Designing a minibinder against a bAvd-like protein from Bacteroidota

The surface that the binder covered on its target, a bAvd-like domain-containing protein from Bacteroidota, was mostly helical, with a stretch of aromatic and aliphatic side chains bordered by charged ones. The binder was a 66-residue miniprotein that laid two helices against it. All structures and effects described here were computed, and none came from a binding experiment.

Target sequence: MAIYDNLPVFKETYDLLLQFIRLSNGLQRDFRYTIGERLRSVMMDLCIDIYRANADREKLTFIATAREKVVAIKIQIRVLHDTRQISTKQYAQLIDHIESISKQLASWNKYVKKQRTENELK

Starting binder sequence: SAEEKHRLMRRLFREMGGYLAEALDLLRDLDDATDGDEKDDLEEAIEEALAKADKVVERIMELMAQ

The predicted pose of the binder on its target:
């Protein structure tokens, strides 16, 4: 059985960050320096969490932290849409990315838990 | 060595963040620009900064695959 491949989720997280940076130019000033900066920071930290989950033995901890950031990102993207700072099309594009990332992290979490449970039953 | 790899990765994440921050600063300058030649120069600089970030990310992903 092949090991879990986490490069796609890292690349997609970076792509989400790039897409957000490119659209942040259209945010009103007050939103740029509050929610805008927070979103950029959380997306960057999400990239780092994915790397740490790849590199560290304590994978479940970093995956859990990453999944919390996914939730925070979804909420903040929704606020930008509800306040009309991003279009419905921009919102859909960001949500497509973050939902794909969420599914991949959930799959990775299940894989790691299954490996741990199988080791404990011997 | 694993310690050398972690130091390299930390440096690469700092470089990635630096180029992305540069691109963001240039995007803010573009928003304020009114001259067409200035806008063209800024757009080119933005794409150059993002291309550098892309190269750093490629390097990060190569090291993750090892």
């Amino acid at each position: 059985m092949a090991i879990y491949d986490n490069l796609p989720v890292f690349k997609e997280t970076y792509d989400l960050l790039l897409q957000f940076i490119r659209l942040s130019n259209g945010l009103q000033r007050d939103f740029r320096y509050t929610i805008g900066e927070r979103l950029r920071s959380v997306m960057m930290d999400l990239c780092i969490d994915i790397y740490r989950a790849n590199a560290d033995r304590e994978k479940l901890t970093f995956i859990a932290t990453a999944r919390e950031k996914v939730v925070a990102i979804k909420i903040q993207i929704r606020v930008l849409h509800d306040t009309r700072q991003i279009s419905t099309k921009q919102y859909a594009q960001l949500i497509d990315h973050i939902e794909s990332i969420s599914k991949q992290l959930a799959s990775w979490n299940k894989y790691v838990k299954k490996q741990r449970t199988e080791n404990e039953l011997k | 060595s694993a310690e050398e790899k972690h130091r390299l990765m930390r440096r690469l994440f700092r470089e990635m963040g630096g180029y992305l921050a540069e691109a963001l600063d240039l995007l803010r300058d573009l928003d304020d620009a009114t001259d067409g030649d200035e806008k063209d120069d800024l757009e080119e600089a933005i794409e150059e900064a993002l291309a550098k970030a892309d190269k750093v990310v490629e390097r990060i992903m190569e090291l993750m695959a090892q």

Each variant carried one binder mutation and was compared with the reference, meaning the best design up to that point. The starting binder was the first reference.

D31->G removed a helix 1 side chain that lay against target N25 and formed a salt bridge with target R32. The variant was predicted to bind far worse and was set aside. It could not be placed reliably on the target, so the cause was uncertain, though glycine both gives up the charge and tends to loosen a helix.

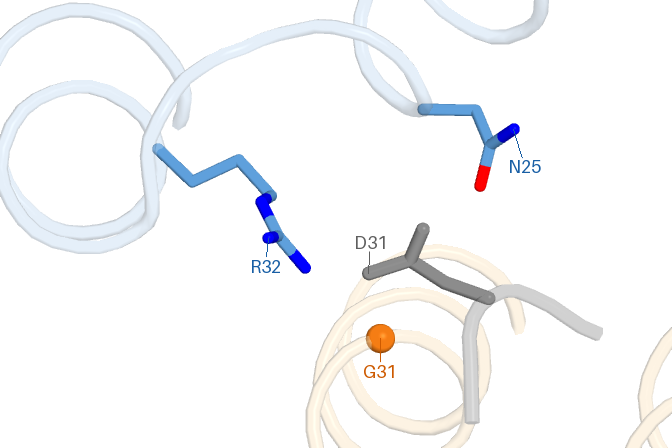
D31->G beside target N25 and R32, with the old side chain in gray, the new residue in orange and target residues in blue. Dashes in these pictures mark polar contacts in a single prediction; the discussion ignores those that don't recur across predictions.

R28->F replaced a helix 1 arginine that touched target Y33 and paired with target E37. Predicted affinity was much higher, and this variant became the reference. The phenylalanine nestled among target S24, R32 and Y33, while binder D32 gained salt bridges to target R29 and R32. The ring probably filled this site better, and removing a positive charge near the target's arginines may also have helped.

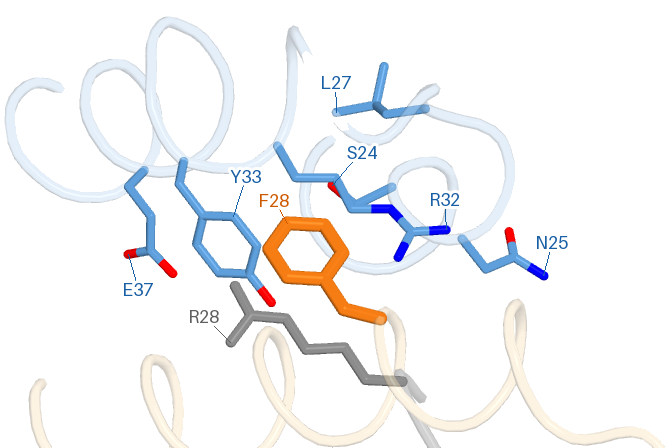
R28->F among target S24, N25, L27, R32, Y33 and E37.

L27->S put a small polar residue on helix 1, where leucine had rested on target I21 and N25. The prediction hardly moved, and the reference was kept. Serine hydrogen-bonded to target S24 and to the backbone of target I21 and N25, which plausibly made up for the lost nonpolar contact.

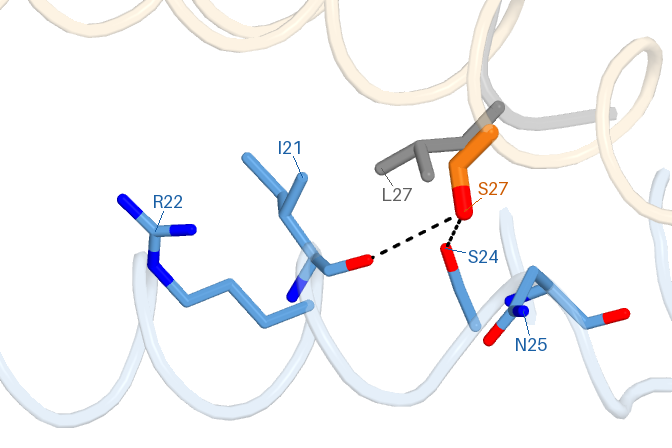
L27->S with target I21, R22, S24 and N25.

On helix 2, M61->R exchanged a methionine that contacted target L7, F10 and K11. This variant came out behind in the prediction. Arginine still reached target F10 and K11 but not L7, and amid gains and losses elsewhere, binder D32 lost its bridge to target R32. A positive charge beside target K11 was a likely liability.

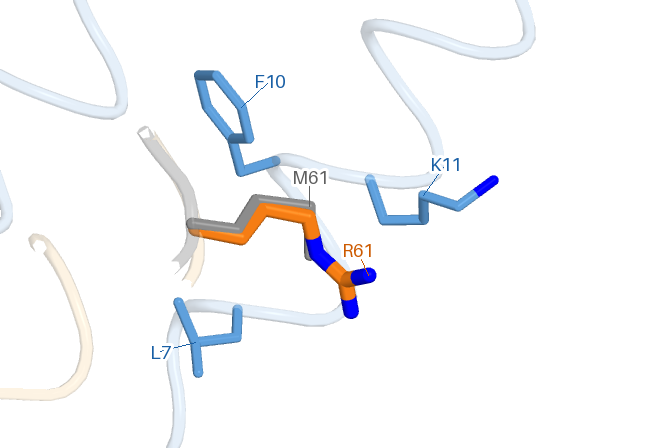
M61->R with target L7, F10 and K11.

A53->W greatly enlarged a helix 2 residue that only grazed target Y14. The calculation strongly disfavored it. No dependable model of the complex emerged, but a reasonable guess was that the position had no room for an indole ring.

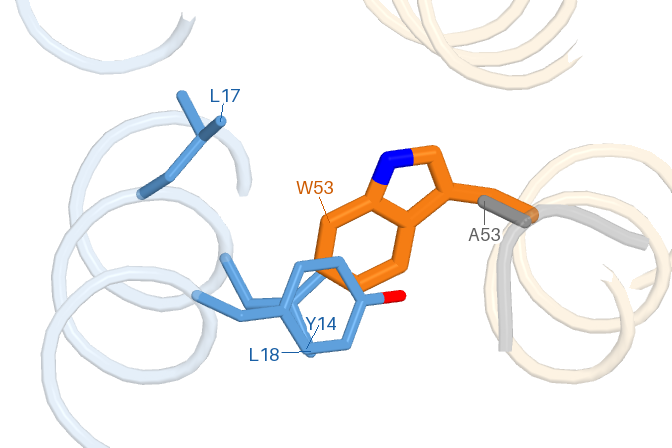
A53->W laid onto the reference pose, near target Y14, L17 and L18.

M64->I altered a residue near the end of helix 2 that sat against target L7, F10 and Y51. Predicted binding was much weaker. Isoleucine touched the same target residues, so the contacts did not explain the drop. Its stiffer, branched shape may have fitted less well than flexible methionine.

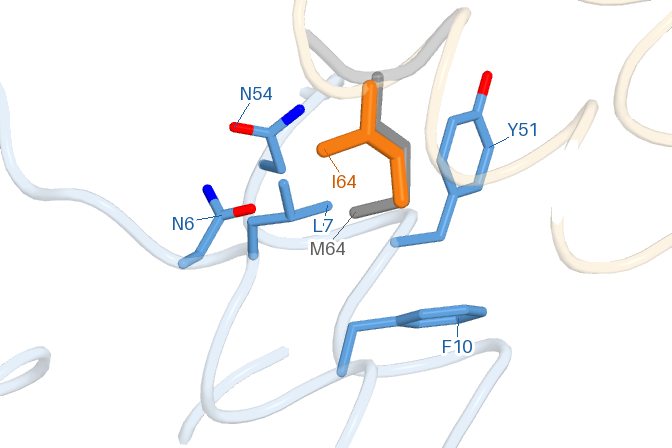
M64->I with target N6, L7, F10, Y51 and N54.

D54->K reversed the charge of a helix 2 residue that hydrogen-bonded to target Y14 through both its side chain and its backbone. The variant fell far behind in the prediction, and its position on the target was left unresolved. Lysine cannot accept a hydrogen bond as a carboxylate does, which may have cost the binder its hold on that tyrosine.

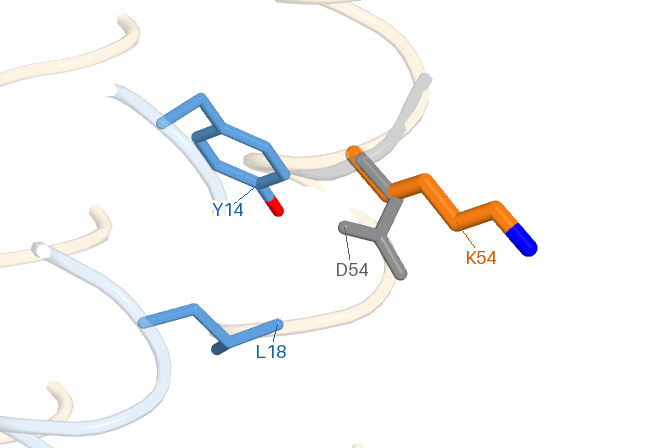
D54->K with target Y14 and L18.

I60->V trimmed one carbon from a helix 2 side chain that touched target F10. Predicted affinity was about the same, and the reference retained isoleucine. Valine still met that ring, suggesting that the extra carbon contributed little.

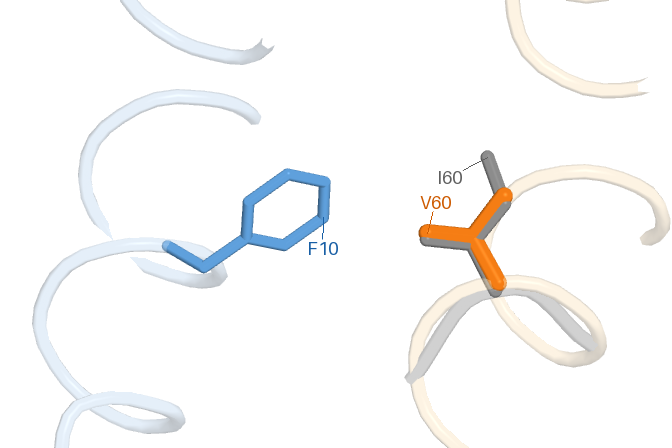
I60->V beside target F10.

L50->W placed a large aromatic residue on helix 2, where leucine had leaned on target R22. It was predicted to bind much worse. Tryptophan touched target L18 as well as R22, but the salt bridges from binder E47 to target R22 and from binder D32 to target R32 disappeared, as did the backbone hydrogen bond from binder D54 to target Y14. The added bulk seemed to buy packing at the expense of polar contacts.

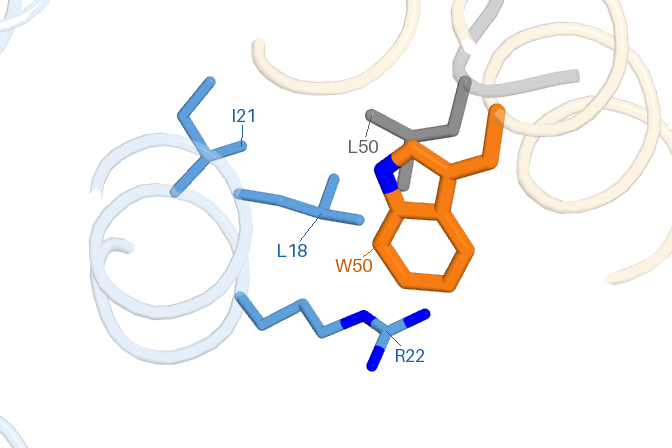
L50->W with target L18, I21 and R22.

L20->D introduced a charge in the middle of helix 1, where leucine lay among target Y14, L17 and I21. Predicted affinity was far lower. The calculation gave no trustworthy binding arrangement, probably because burying a carboxylate among these side chains would strip away its water without supplying an opposite charge.

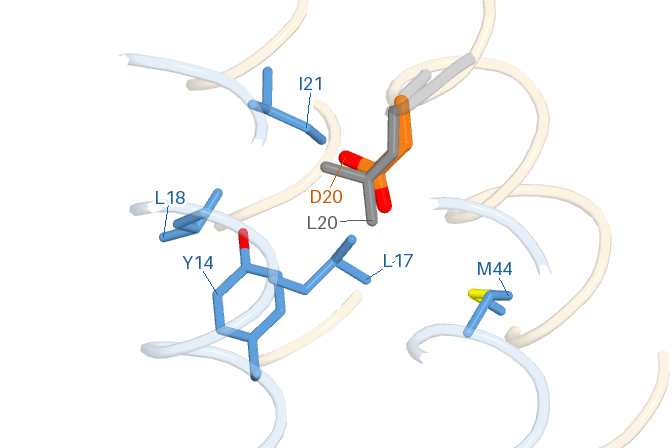
L20->D laid onto the reference pose, among target Y14, L17, L18, I21 and M44.

V57->F enlarged a helix 2 residue in contact with target Y14. The two designs came out roughly level in the prediction, so valine stayed. Phenylalanine reached target F10 and K11 in addition to Y14, but binder M16, L20 and M61 lost touch with target C47, Y14 and K11, respectively. The gains and losses apparently cancelled.

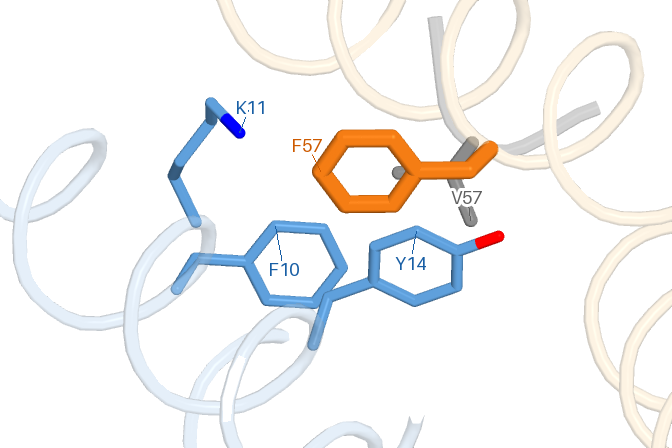
V57->F with target F10, K11 and Y14.

M16->Y swapped out a helix 1 methionine that fitted against target Y14, M44 and C47. The variant was heavily disfavored by the calculation. There was no reliable complex to inspect, but a rigid ring with a polar tip may have been unable to follow a space that suited a flexible chain.

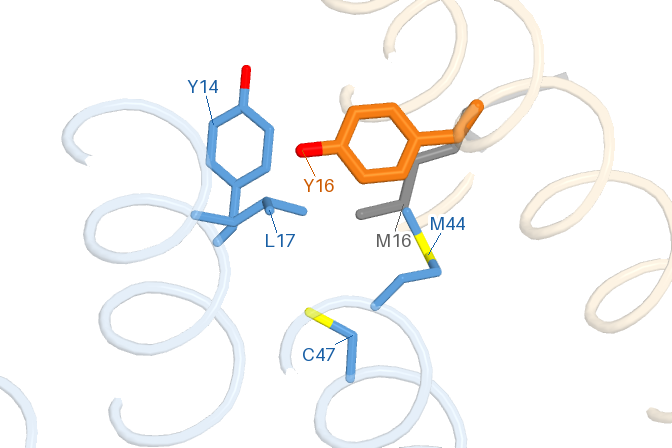
M16->Y with target Y14, L17, M44 and C47.

A53->I put a branched aliphatic residue in place of the helix 2 alanine that lightly brushed target Y14. Predicted binding was far weaker, and the binder had no well-defined placement. Together with the tryptophan result, this suggested that the position needed a small side chain.

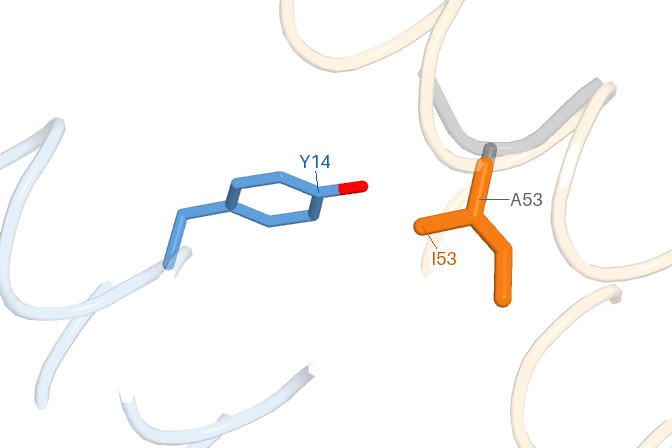
A53->I beside target Y14.

R10->M changed a residue early in helix 1 that had no consistent contact with the target. This variant was predicted to bind better and became the reference, carrying R28->F with it. Methionine itself only skimmed target Y51, but binder H6 now hydrogen-bonded to that tyrosine and lay against both it and target R52. The benefit therefore looked indirect, perhaps because removing a positive charge let this end of the helix settle near target R52.

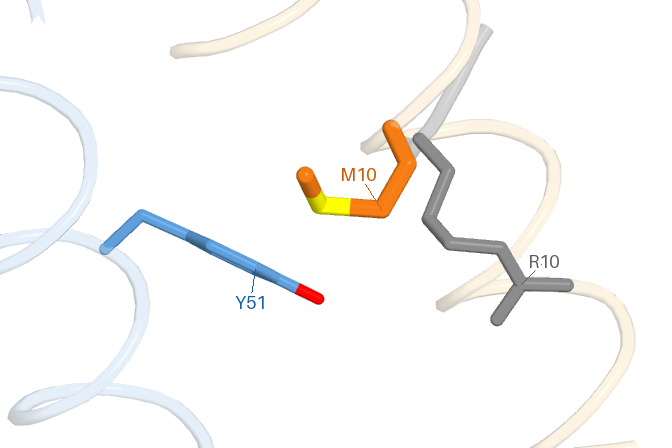
R10->M beside target Y51.

D31->G was then made in this new reference, where the aspartate formed a salt bridge with target R32. The variant came out ahead in the prediction and became the reference. Glycine made only faint contact with target N25 and R32. Elsewhere, binder A21 and L24 gained packing with target R40 and I21, respectively, while binder H6 lost its packing against target Y51 but kept the hydrogen bond.

The same mutation had been strongly disfavored in the starting binder. With binder F28 and D32 now engaging target R32, the aspartate at position 31 may have become dispensable, and its removal may have let the helix sit closer. Both R28->F and R10->M were present, however, so the reversal could not be assigned to either alone.

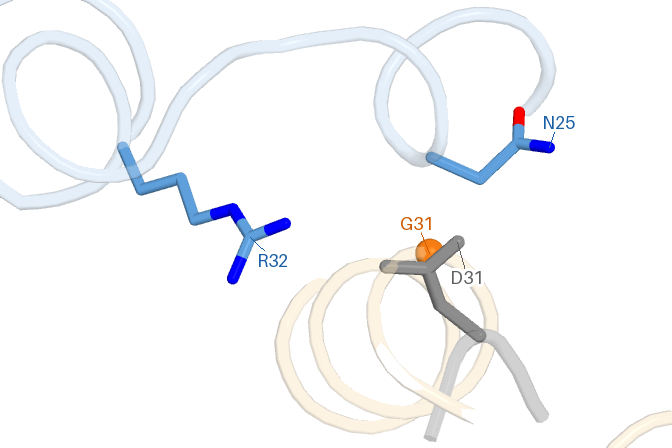
D31->G with target N25 and R32.

F28->M substituted a flexible chain for the helix 1 ring that contacted target S24, R32 and Y33. Predicted affinity was lower, and phenylalanine was retained. Of those partners, methionine kept only Y33, and binder M16, A21 and L24 also lost contacts. The broad ring probably helped to seat the rest of the helix.

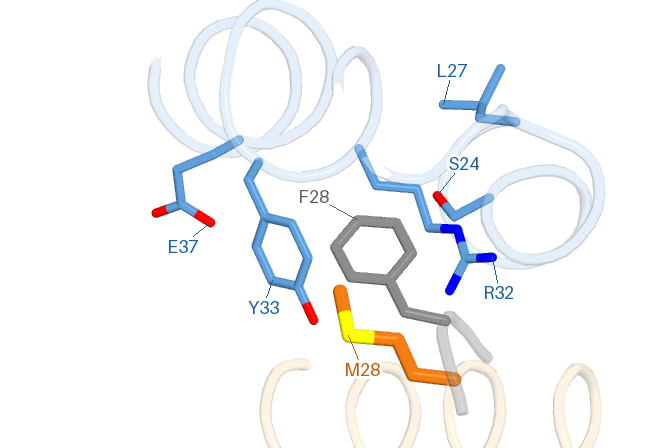
F28->M among target S24, L27, R32, Y33 and E37.

The best design overall combined R10->M, R28->F and D31->G. Its interface was modelled with confidence, and it was predicted to bind far better than the starting binder.

Final binder sequence: SAEEKHRLMMRLFREMGGYLAEALDLLFDLGDATDGDEKDDLEEAIEEALAKADKVVERIMELMAQ

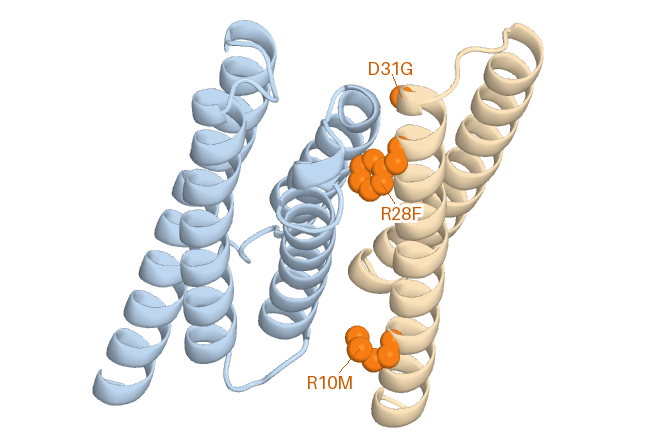
The final complex, with the target in pale blue, the binder in pale orange and the side chains that differ from the start as orange spheres.

Taken together, the predictions favored a binder with a closely fitted nonpolar face. Binder F13, M16 and L20 on helix 1 and M61 and M64 on helix 2 covered the patch around target F10, Y14, I21, M44 and Y51, while binder D54 supplied hydrogen bonds to target Y14. Near target R29, R32 and Y33, the favored binder had phenylalanine at position 28 and salt bridges from D32, and near target Y51, methionine was preferred to arginine at binder position 10. Glycine at binder position 31 was favored only with F28 and M10 in place.

Binder positions 27, 57 and 60 tolerated the substitutions tried. The calculations argued against aspartate at binder position 20, positive charge at 54 or 61, added bulk at 50 or 53, and stiffer replacements for the methionines at 16 and 64.